# Nanobody variants against a Micromonosporaceae recombinase zinc beta ribbon domain-containing protein

The starting design is a 117-residue nanobody that sits against a mostly helical patch of its target, a recombinase zinc beta ribbon domain-containing protein from Micromonosporaceae. Every structure and binding outcome here is computed, and none comes from an experiment.

Target sequence: MTTGMDVSASRGEAVTMDFPIVKRATPGRYLLRGLLSCGPCDELVIPSFSSSGRRYYGCPRRQCPRPWIPAEQTEQAVWAHVAATYAEATRDVPQDQRQALLAAVLARVSIGVRVADLHYQWR

Starting design: EVQLVESGGGLVQPGGSLTLSCAASGFTSSITFMAWYRQAPGKKRELVAFISSGGGTYYMDSVKGRFTISRDNAKNSVYLQMNSLRAEDTAVYYCAALLVESPKLSWGQGTLVTVSS

Co-folded model of the target and the binder:
């Protein structure tokens, strides 16, 4: 199951947003998996895809009015902020290992109503 | 405010093993993770491995499966078990600590590891 538009996953796994349960072989595909939360709903967001293959995060709360969160833009913003805060630690981290570093220094990142509205909870 | 003391470096043959130790003292409650870096002659210092306060680990690709980082929270110490050592692992190894919201790492003095026939 790879996108929020995959109706074949409808057996109780794809609820309101009709996105599939996604199994990933590569944990680094979604840099903020397990870290990003919807600020208004206080819920961890879930990786998702559009029909064109664009990556998103979505709030699992059925009544959440927010649009899907663009994954690439949000991931770039979070990484840039963490790299500014922990300049030496992040300098030599390869891109495929960034998730491990983020999980080491962040408990959570909350995103507000706007995509640029990011709030960091450090470990 | 945090002092780091490495030990365990030395001369070892290719294929051999070595354990590095790093003891942290001072204001250790502010440490987010501890790491090993290394610097070979004429090369930039590179991150080898880290371990977070929650136990999550990272390894650079060239050491995966050969090196293991571990932590003893009671002793505020971190260890690097290095197995199947190769000539290219020859370097000065540095312990480092990342403190909460600090842009700079705290560094130890380094310990030399030489892998040579």
């Amino acid at each position: 199951m790879t996108t929020g538009m995959d109706v074949s996953a409808s057996r109780g796994e794809a609820v309101t947003m009709d996105f599939p349960i996604v199994k990933r072989a590569t944990p680094g595909r979604y840099l903020l998996r397990g870290l990003l939360s919807c600020g208004p709903c206080d819920e961890l967001v879930i990786p998702s895809f559009s029909s064109s293959g664009r990556r998103y995060y979505g709030c699992p709360r059925r009544q959440c009015p927010r649009p899907w969160i663009p994954a690439e833009q949000t991931e770039q913003a979070v990484w840039a902020h963490v790299a500014a805060t922990y300049a030496e630690a992040t300098r030599d981290v390869p891109q495929d290992q960034r998730q491990a570093l983020l999980a080491a220094v962040l408990a959570r990142v909350s995103i507000g109503v706007r995509v640029a509205d990011l709030h960091y909870q450090w470990r | 405010e945090v002092q780091l003391v490495e030990s365990g470096g030395g001369l070892v043959q290719p294929g051999g093993s070595l354990t590095l130790s790093c003891a942290a003292s001072g204001f250790t409650s502010s440490i987010t993770f501890m790491a090993w870096y290394r610097q070979a002659p004429g090369k930039k210092r590179e991150l080898v491995a880290f371990i977070s306060s929650g136990g999550g680990t990272y390894y650079m690709d060239s050491v995966k499966g050969r090196f293991t980082i571990s932590r003893d929270n009671a002793k505020n110490s971190v260890y690097l078990q290095m197995n199947s050592l190769r000539a290219e692992d020859t370097a000065v190894y540095y312990c480092a600590a990342l403190l909460v919201e600090s842009p700079k790492l705290s560094w130890g003095q380094g310990t030399l590891v030489t892998v040579s026939s």

Numbering is sequential along each chain and follows no antibody scheme. CDR1 and CDR2 rest mainly on the target's A100, L101, A104 and V105, while CDR3 runs alongside its Y86, E88 and A89. Each design is made from the reference, the best design so far, and compared with it.

## CDR3 and the helical face

The first design changes L to F at position 99, a CDR3 residue that only grazes target Y86. Relative to the reference, the substitution seems to leave predicted complex formation unaffected. F99 is just as marginal against Y86, so the ring probably finds no extra surface to bury. L99 stays.

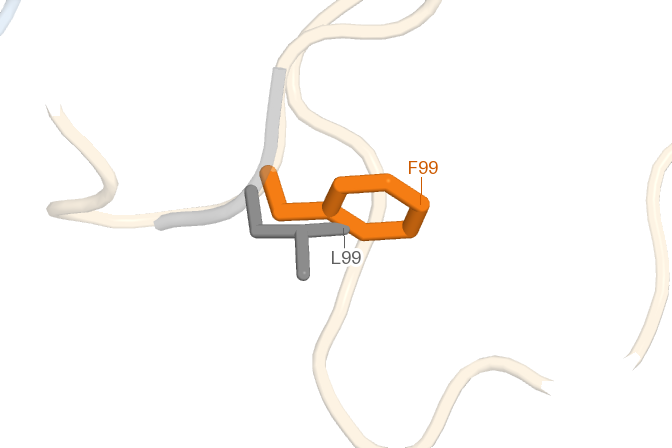
L to F at position 99, with the old side chain gray and the new one orange; target residues, blue in the close-ups, are too distant to be drawn here. Each close-up shows one of several predicted models, with close polar atoms joined by dashes; the description keeps to bonds found in a majority of the models.

Next is F to E at position 50 in CDR2, where the ring lies against target A100 and A104. The E50 form is predicted to perform worse than the reference. It has no reliable pose, but the likely cost is placing a charge against alanines that cannot compensate for its lost water.

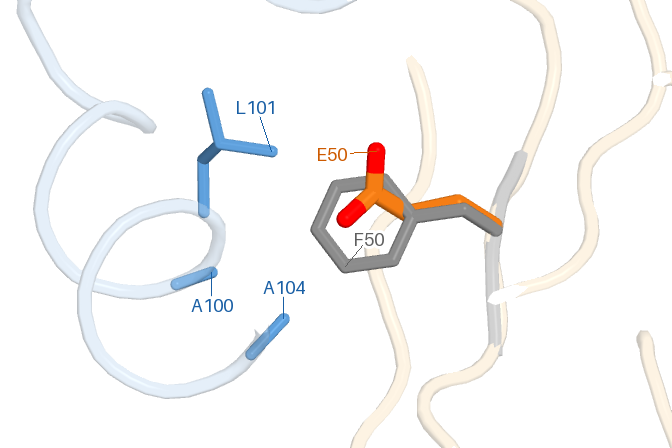
F to E at position 50, overlaid on the reference pose, with target A100, L101 and A104.

P to Q at position 103 alters a CDR3 residue whose backbone hydrogen-bonds to that of target E88. The binder bearing Q103 underperforms the reference in the prediction, and its placement is uncertain. Proline may hold the loop in the shape this bond needs, which a more flexible glutamine would do less well.

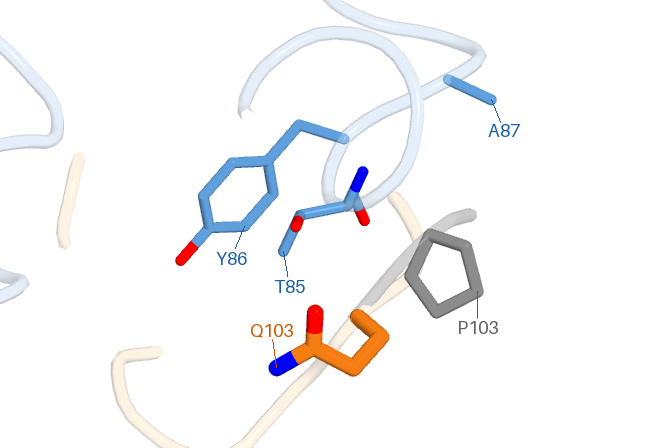
P to Q at position 103, overlaid on the reference pose, with target T85, Y86 and A87.

In CDR1, F to Q at position 33 replaces a ring that contacts target A89, L101 and V105. Modelled engagement of the target wanes. No dependable pose emerges, though a polar amide is plausibly a poor partner for these nonpolar side chains.

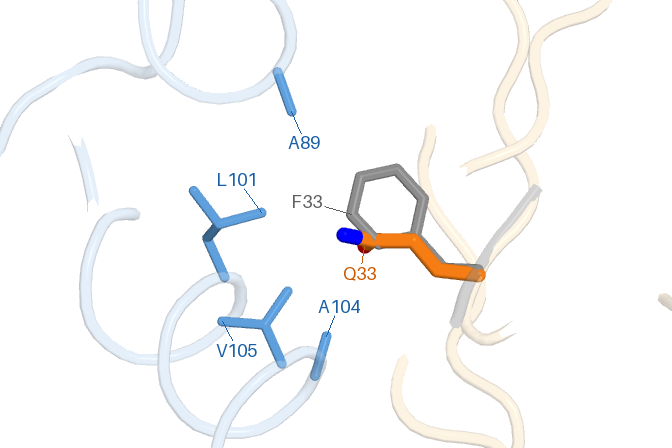
F to Q at position 33, overlaid on the reference pose, with target A89, L101, A104 and V105.

K to S at position 104 shortens a CDR3 residue that just brushes target E88. The computed binding call is weaker than for the reference, and the variant cannot be placed with confidence. Lysine may offer a loose attraction to the glutamate, but so faint a contact does not establish the cause.

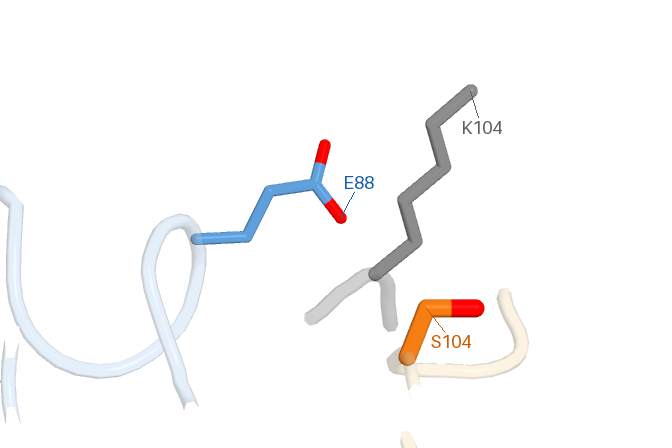
K to S at position 104, overlaid on the reference pose, with target E88.

S to I at position 102 enlarges a CDR3 residue at the fringe of target T85 and Y86. Placed in the reference, it seems unfavorable to predicted binding. There is no trustworthy pose to explain this; a branched, nonpolar side chain may simply suit the loop's shape less well.

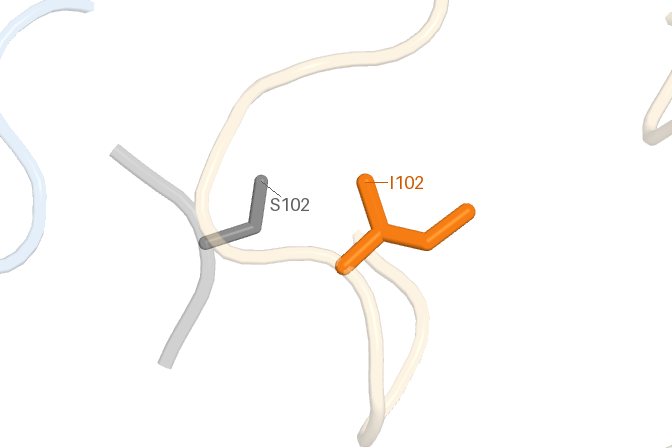
S to I at position 102, overlaid on the reference pose, with no target residue near enough to draw.

T to N at position 32 changes a CDR1 residue that leans on target V105. Relative to the reference, still the starting design, it is predicted to disfavor complex formation. The new contacts are unresolved, but asparagine lacks the methyl group that probably lets threonine meet the valine.

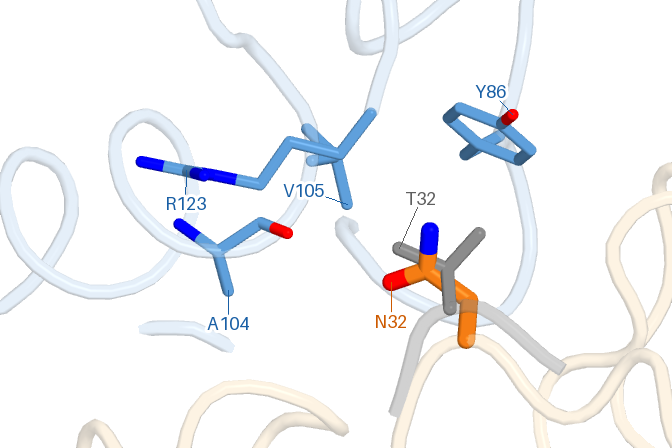
T to N at position 32, with target Y86, A104, V105 and R123.

## The edges near target Y86 and Q97

V to P at position 100 affects a CDR3 residue in light contact with target Y86 and R123. The P100 form is predicted to perform better than the reference. Its contacts remain just as light, so they do not explain the gain; proline may instead restrict the loop toward its bound shape. This design becomes the reference.

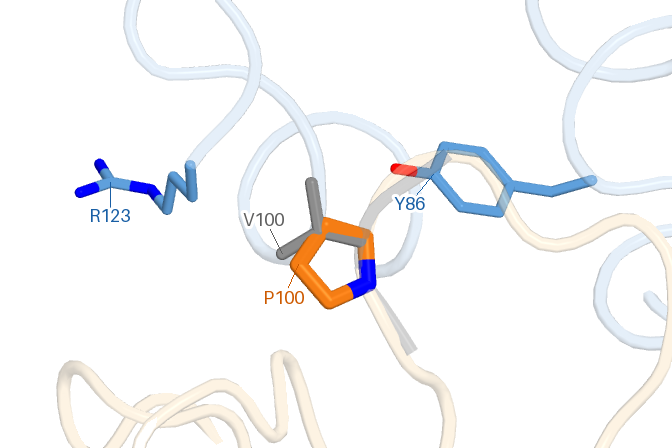
V to P at position 100, with target Y86 and R123.

The next design combines Y to S at position 58 in CDR2 with E to G at position 101 in CDR3. In the reference, Y58 lies against target Q97 and hydrogen-bonds to it, while E101 contacts target W122 and makes a backbone hydrogen bond to target Y86. The binder bearing both substitutions outperforms the reference in the prediction.

S58 only skims target Q97 and A100, and G101 keeps the Y86 bond while losing the W122 contact. Binder Y59 gains a backbone hydrogen bond to Q97. Smaller residues may let the loops settle more comfortably, although neither substitution can be credited alone. Both are carried forward.

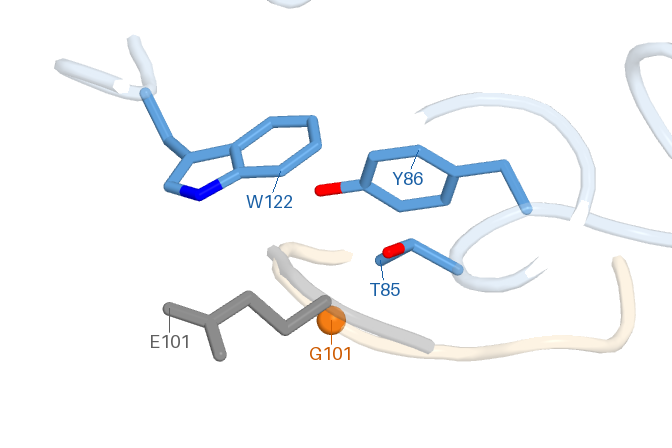
E to G at position 101, with target T85, Y86 and W122.

## The nonpolar surface around target L101 and V105

F to W at position 50 enlarges a ring that now rests on target A100 and L101. Predicted engagement weakens. W50 keeps those partners and also reaches target V93 and Q97, so wider contact does not ensure a better fit. The indole may be too bulky to let the surrounding residues seat well, and F50 stays.

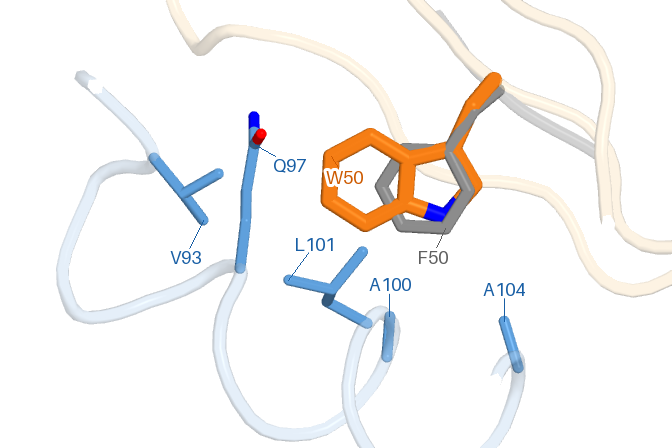
F to W at position 50, with target V93, Q97, A100, L101 and A104.

S to M at position 52 lengthens a CDR2 residue that sits against target A104. Computed binding is far weaker than for the reference, and no reliable pose is found. Serine and alanine allow a close approach, which probably leaves no room for methionine.

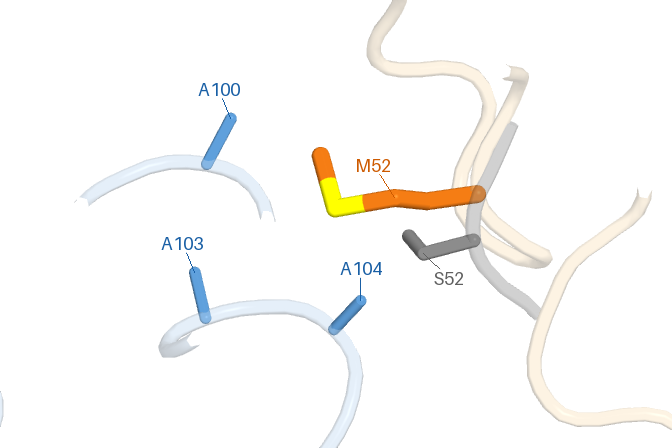
S to M at position 52, with target A100, A103 and A104.

T to L at position 32 replaces the threonine next to target V105. In the reference background, this substitution appears favorable to predicted binding. L32 keeps V105 and extends to target Y86 and R123. A longer nonpolar side chain can plausibly cover the valine, the tyrosine ring and the arginine's aliphatic stem, which also fits the poorer result with asparagine. L32 joins the reference.

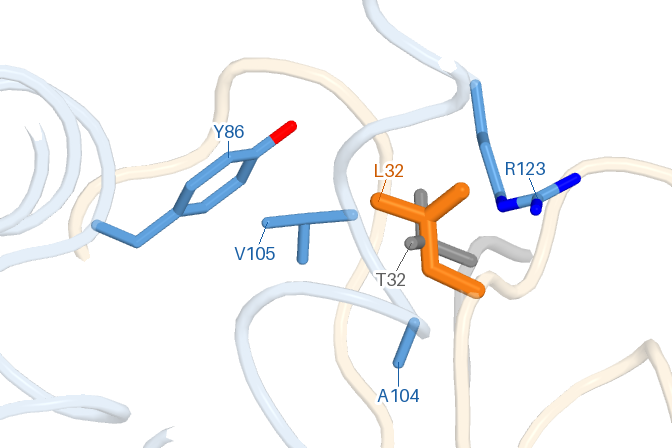
T to L at position 32, with target Y86, A104, V105 and R123.

L to A at position 98 trims a CDR3 side chain nestled against target Y86 and A89. Relative to the reference, it seems to disfavor modelled complex formation. A98 holds no consistent contact with the target. Binder F33 picks up target V105, and binder P103 gains a backbone hydrogen bond with target A87, but these apparently do not replace the surface that leucine buries. L98 stays.

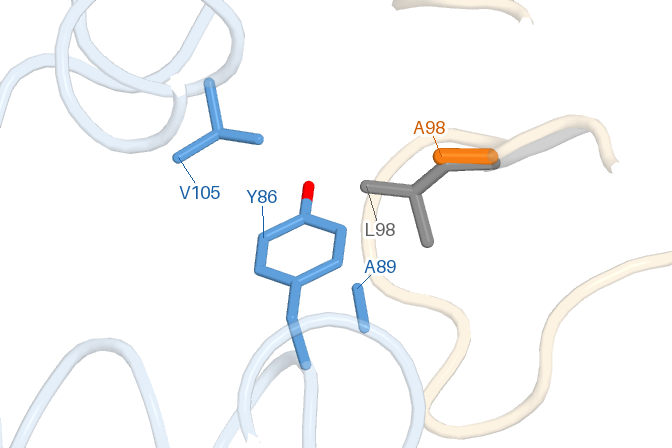
L to A at position 98, with target Y86, A89 and V105.

## Contacts with target E88, Q97 and L101

One design pairs F to M at position 50 with L to Y at position 105. F50 contacts target A100 and L101, while L105 in CDR3 lies on target E88 and A89 and makes a backbone hydrogen bond to E88. This form is predicted to perform worse than the reference.

Both new residues keep the same partners, and binder F33 adds target A104, so the contacts do not account for the loss. Flexible methionine or bulkier tyrosine could be responsible, and neither is kept.

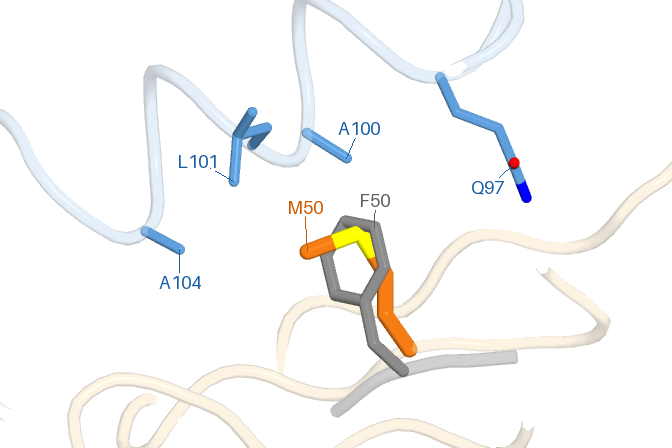
F to M at position 50, with target Q97, A100, L101 and A104.

Another design pairs F to L at position 33 with L to N at position 105. F33 now rests on target L101, and L105 on target E88 and A89. In the prediction, the binder bearing both performs like the reference.

L33 only grazes target L101 and A104, while N105 preserves both the packing and the backbone bond to E88. Leucine may be tolerated at position 33 because, unlike glutamine, it is nonpolar, and the backbone bond at 105 need not depend on the side chain. Offsetting effects are also possible. The reference is unchanged.

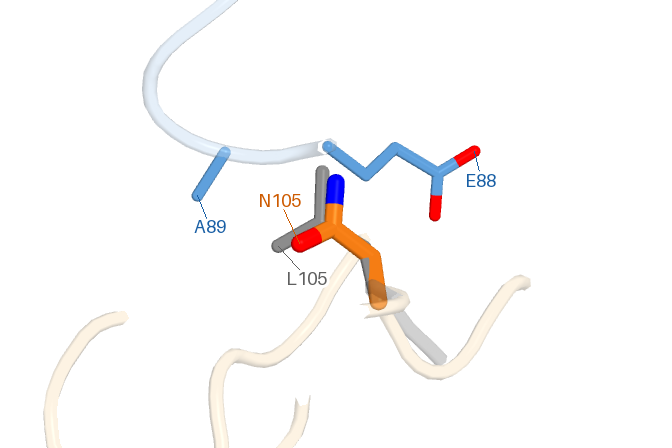
L to N at position 105, with target E88 and A89.

Y to Q at position 59 changes the CDR2 residue that makes a backbone hydrogen bond to target Q97. The substitution seems inconsequential for predicted binding. Q59 makes the same bond, which suggests that the main chain does the work here. Y59 stays.

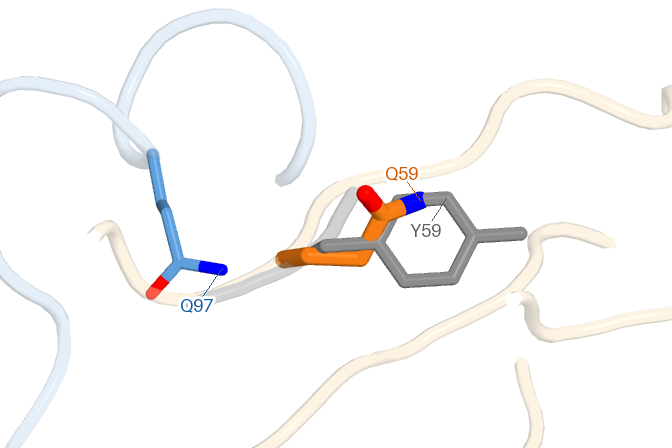
Y to Q at position 59, with target Q97.

## The whole interface

The best design carries T to L at position 32, Y to S at position 58, V to P at position 100 and E to G at position 101. Its predicted binding is far better than that of the starting design, and its interface is modelled with confidence.

Final design: EVQLVESGGGLVQPGGSLTLSCAASGFTSSILFMAWYRQAPGKKRELVAFISSGGGTSYMDSVKGRFTISRDNAKNSVYLQMNSLRAEDTAVYYCAALLPGSPKLSWGQGTLVTVSS

In this model, binder S58 hydrogen-bonds to target Q97, alongside the backbone bond from Y59. The binder's framework also meets target E88, through a salt bridge from R45 and a hydrogen bond from W107. Like charges lie close together where binder R45 approaches target R91 and binder D61 approaches target D96, though no design tests their effect.

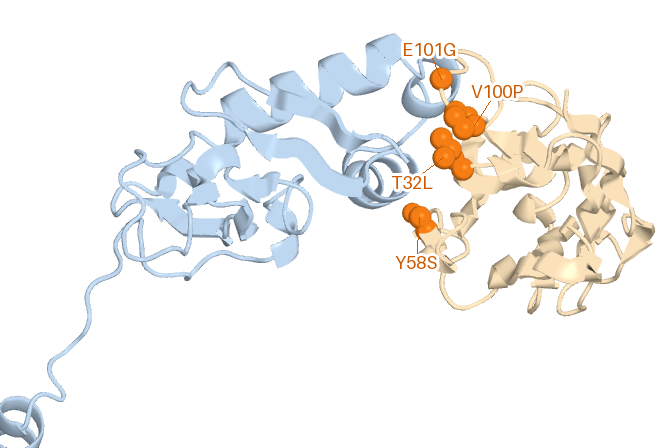
The final complex, with the target pale blue, the binder pale orange and the side chains that differ from the start as orange spheres.

The predictions favor well-fitted nonpolar side chains across the target's hydrophobic surface. These are leucine at binder position 32 against target Y86, V105 and R123, leucine at 98 against target Y86 and A89, and phenylalanine at 50 against target A100 and L101. Position 33 appears to need a nonpolar residue, and position 52 a small one opposite target A104.

Around that surface, they favor backbone hydrogen bonds from binder positions 59, 101, 103 and 105 to target Q97, Y86 and E88. Prolines at 100 and 103 are preferred, as is the pairing of small residues at 58 and 101, and S102 and K104 fare better than the replacements tried. Positions 59 and 99 tolerate the substitutions made there.

The predictions disfavor a long side chain at 52 most strongly. They also count against polar amides at 32 or 33, a negative charge or larger ring at 50, a shortened side chain at 98, and methionine at 50 combined with tyrosine at 105.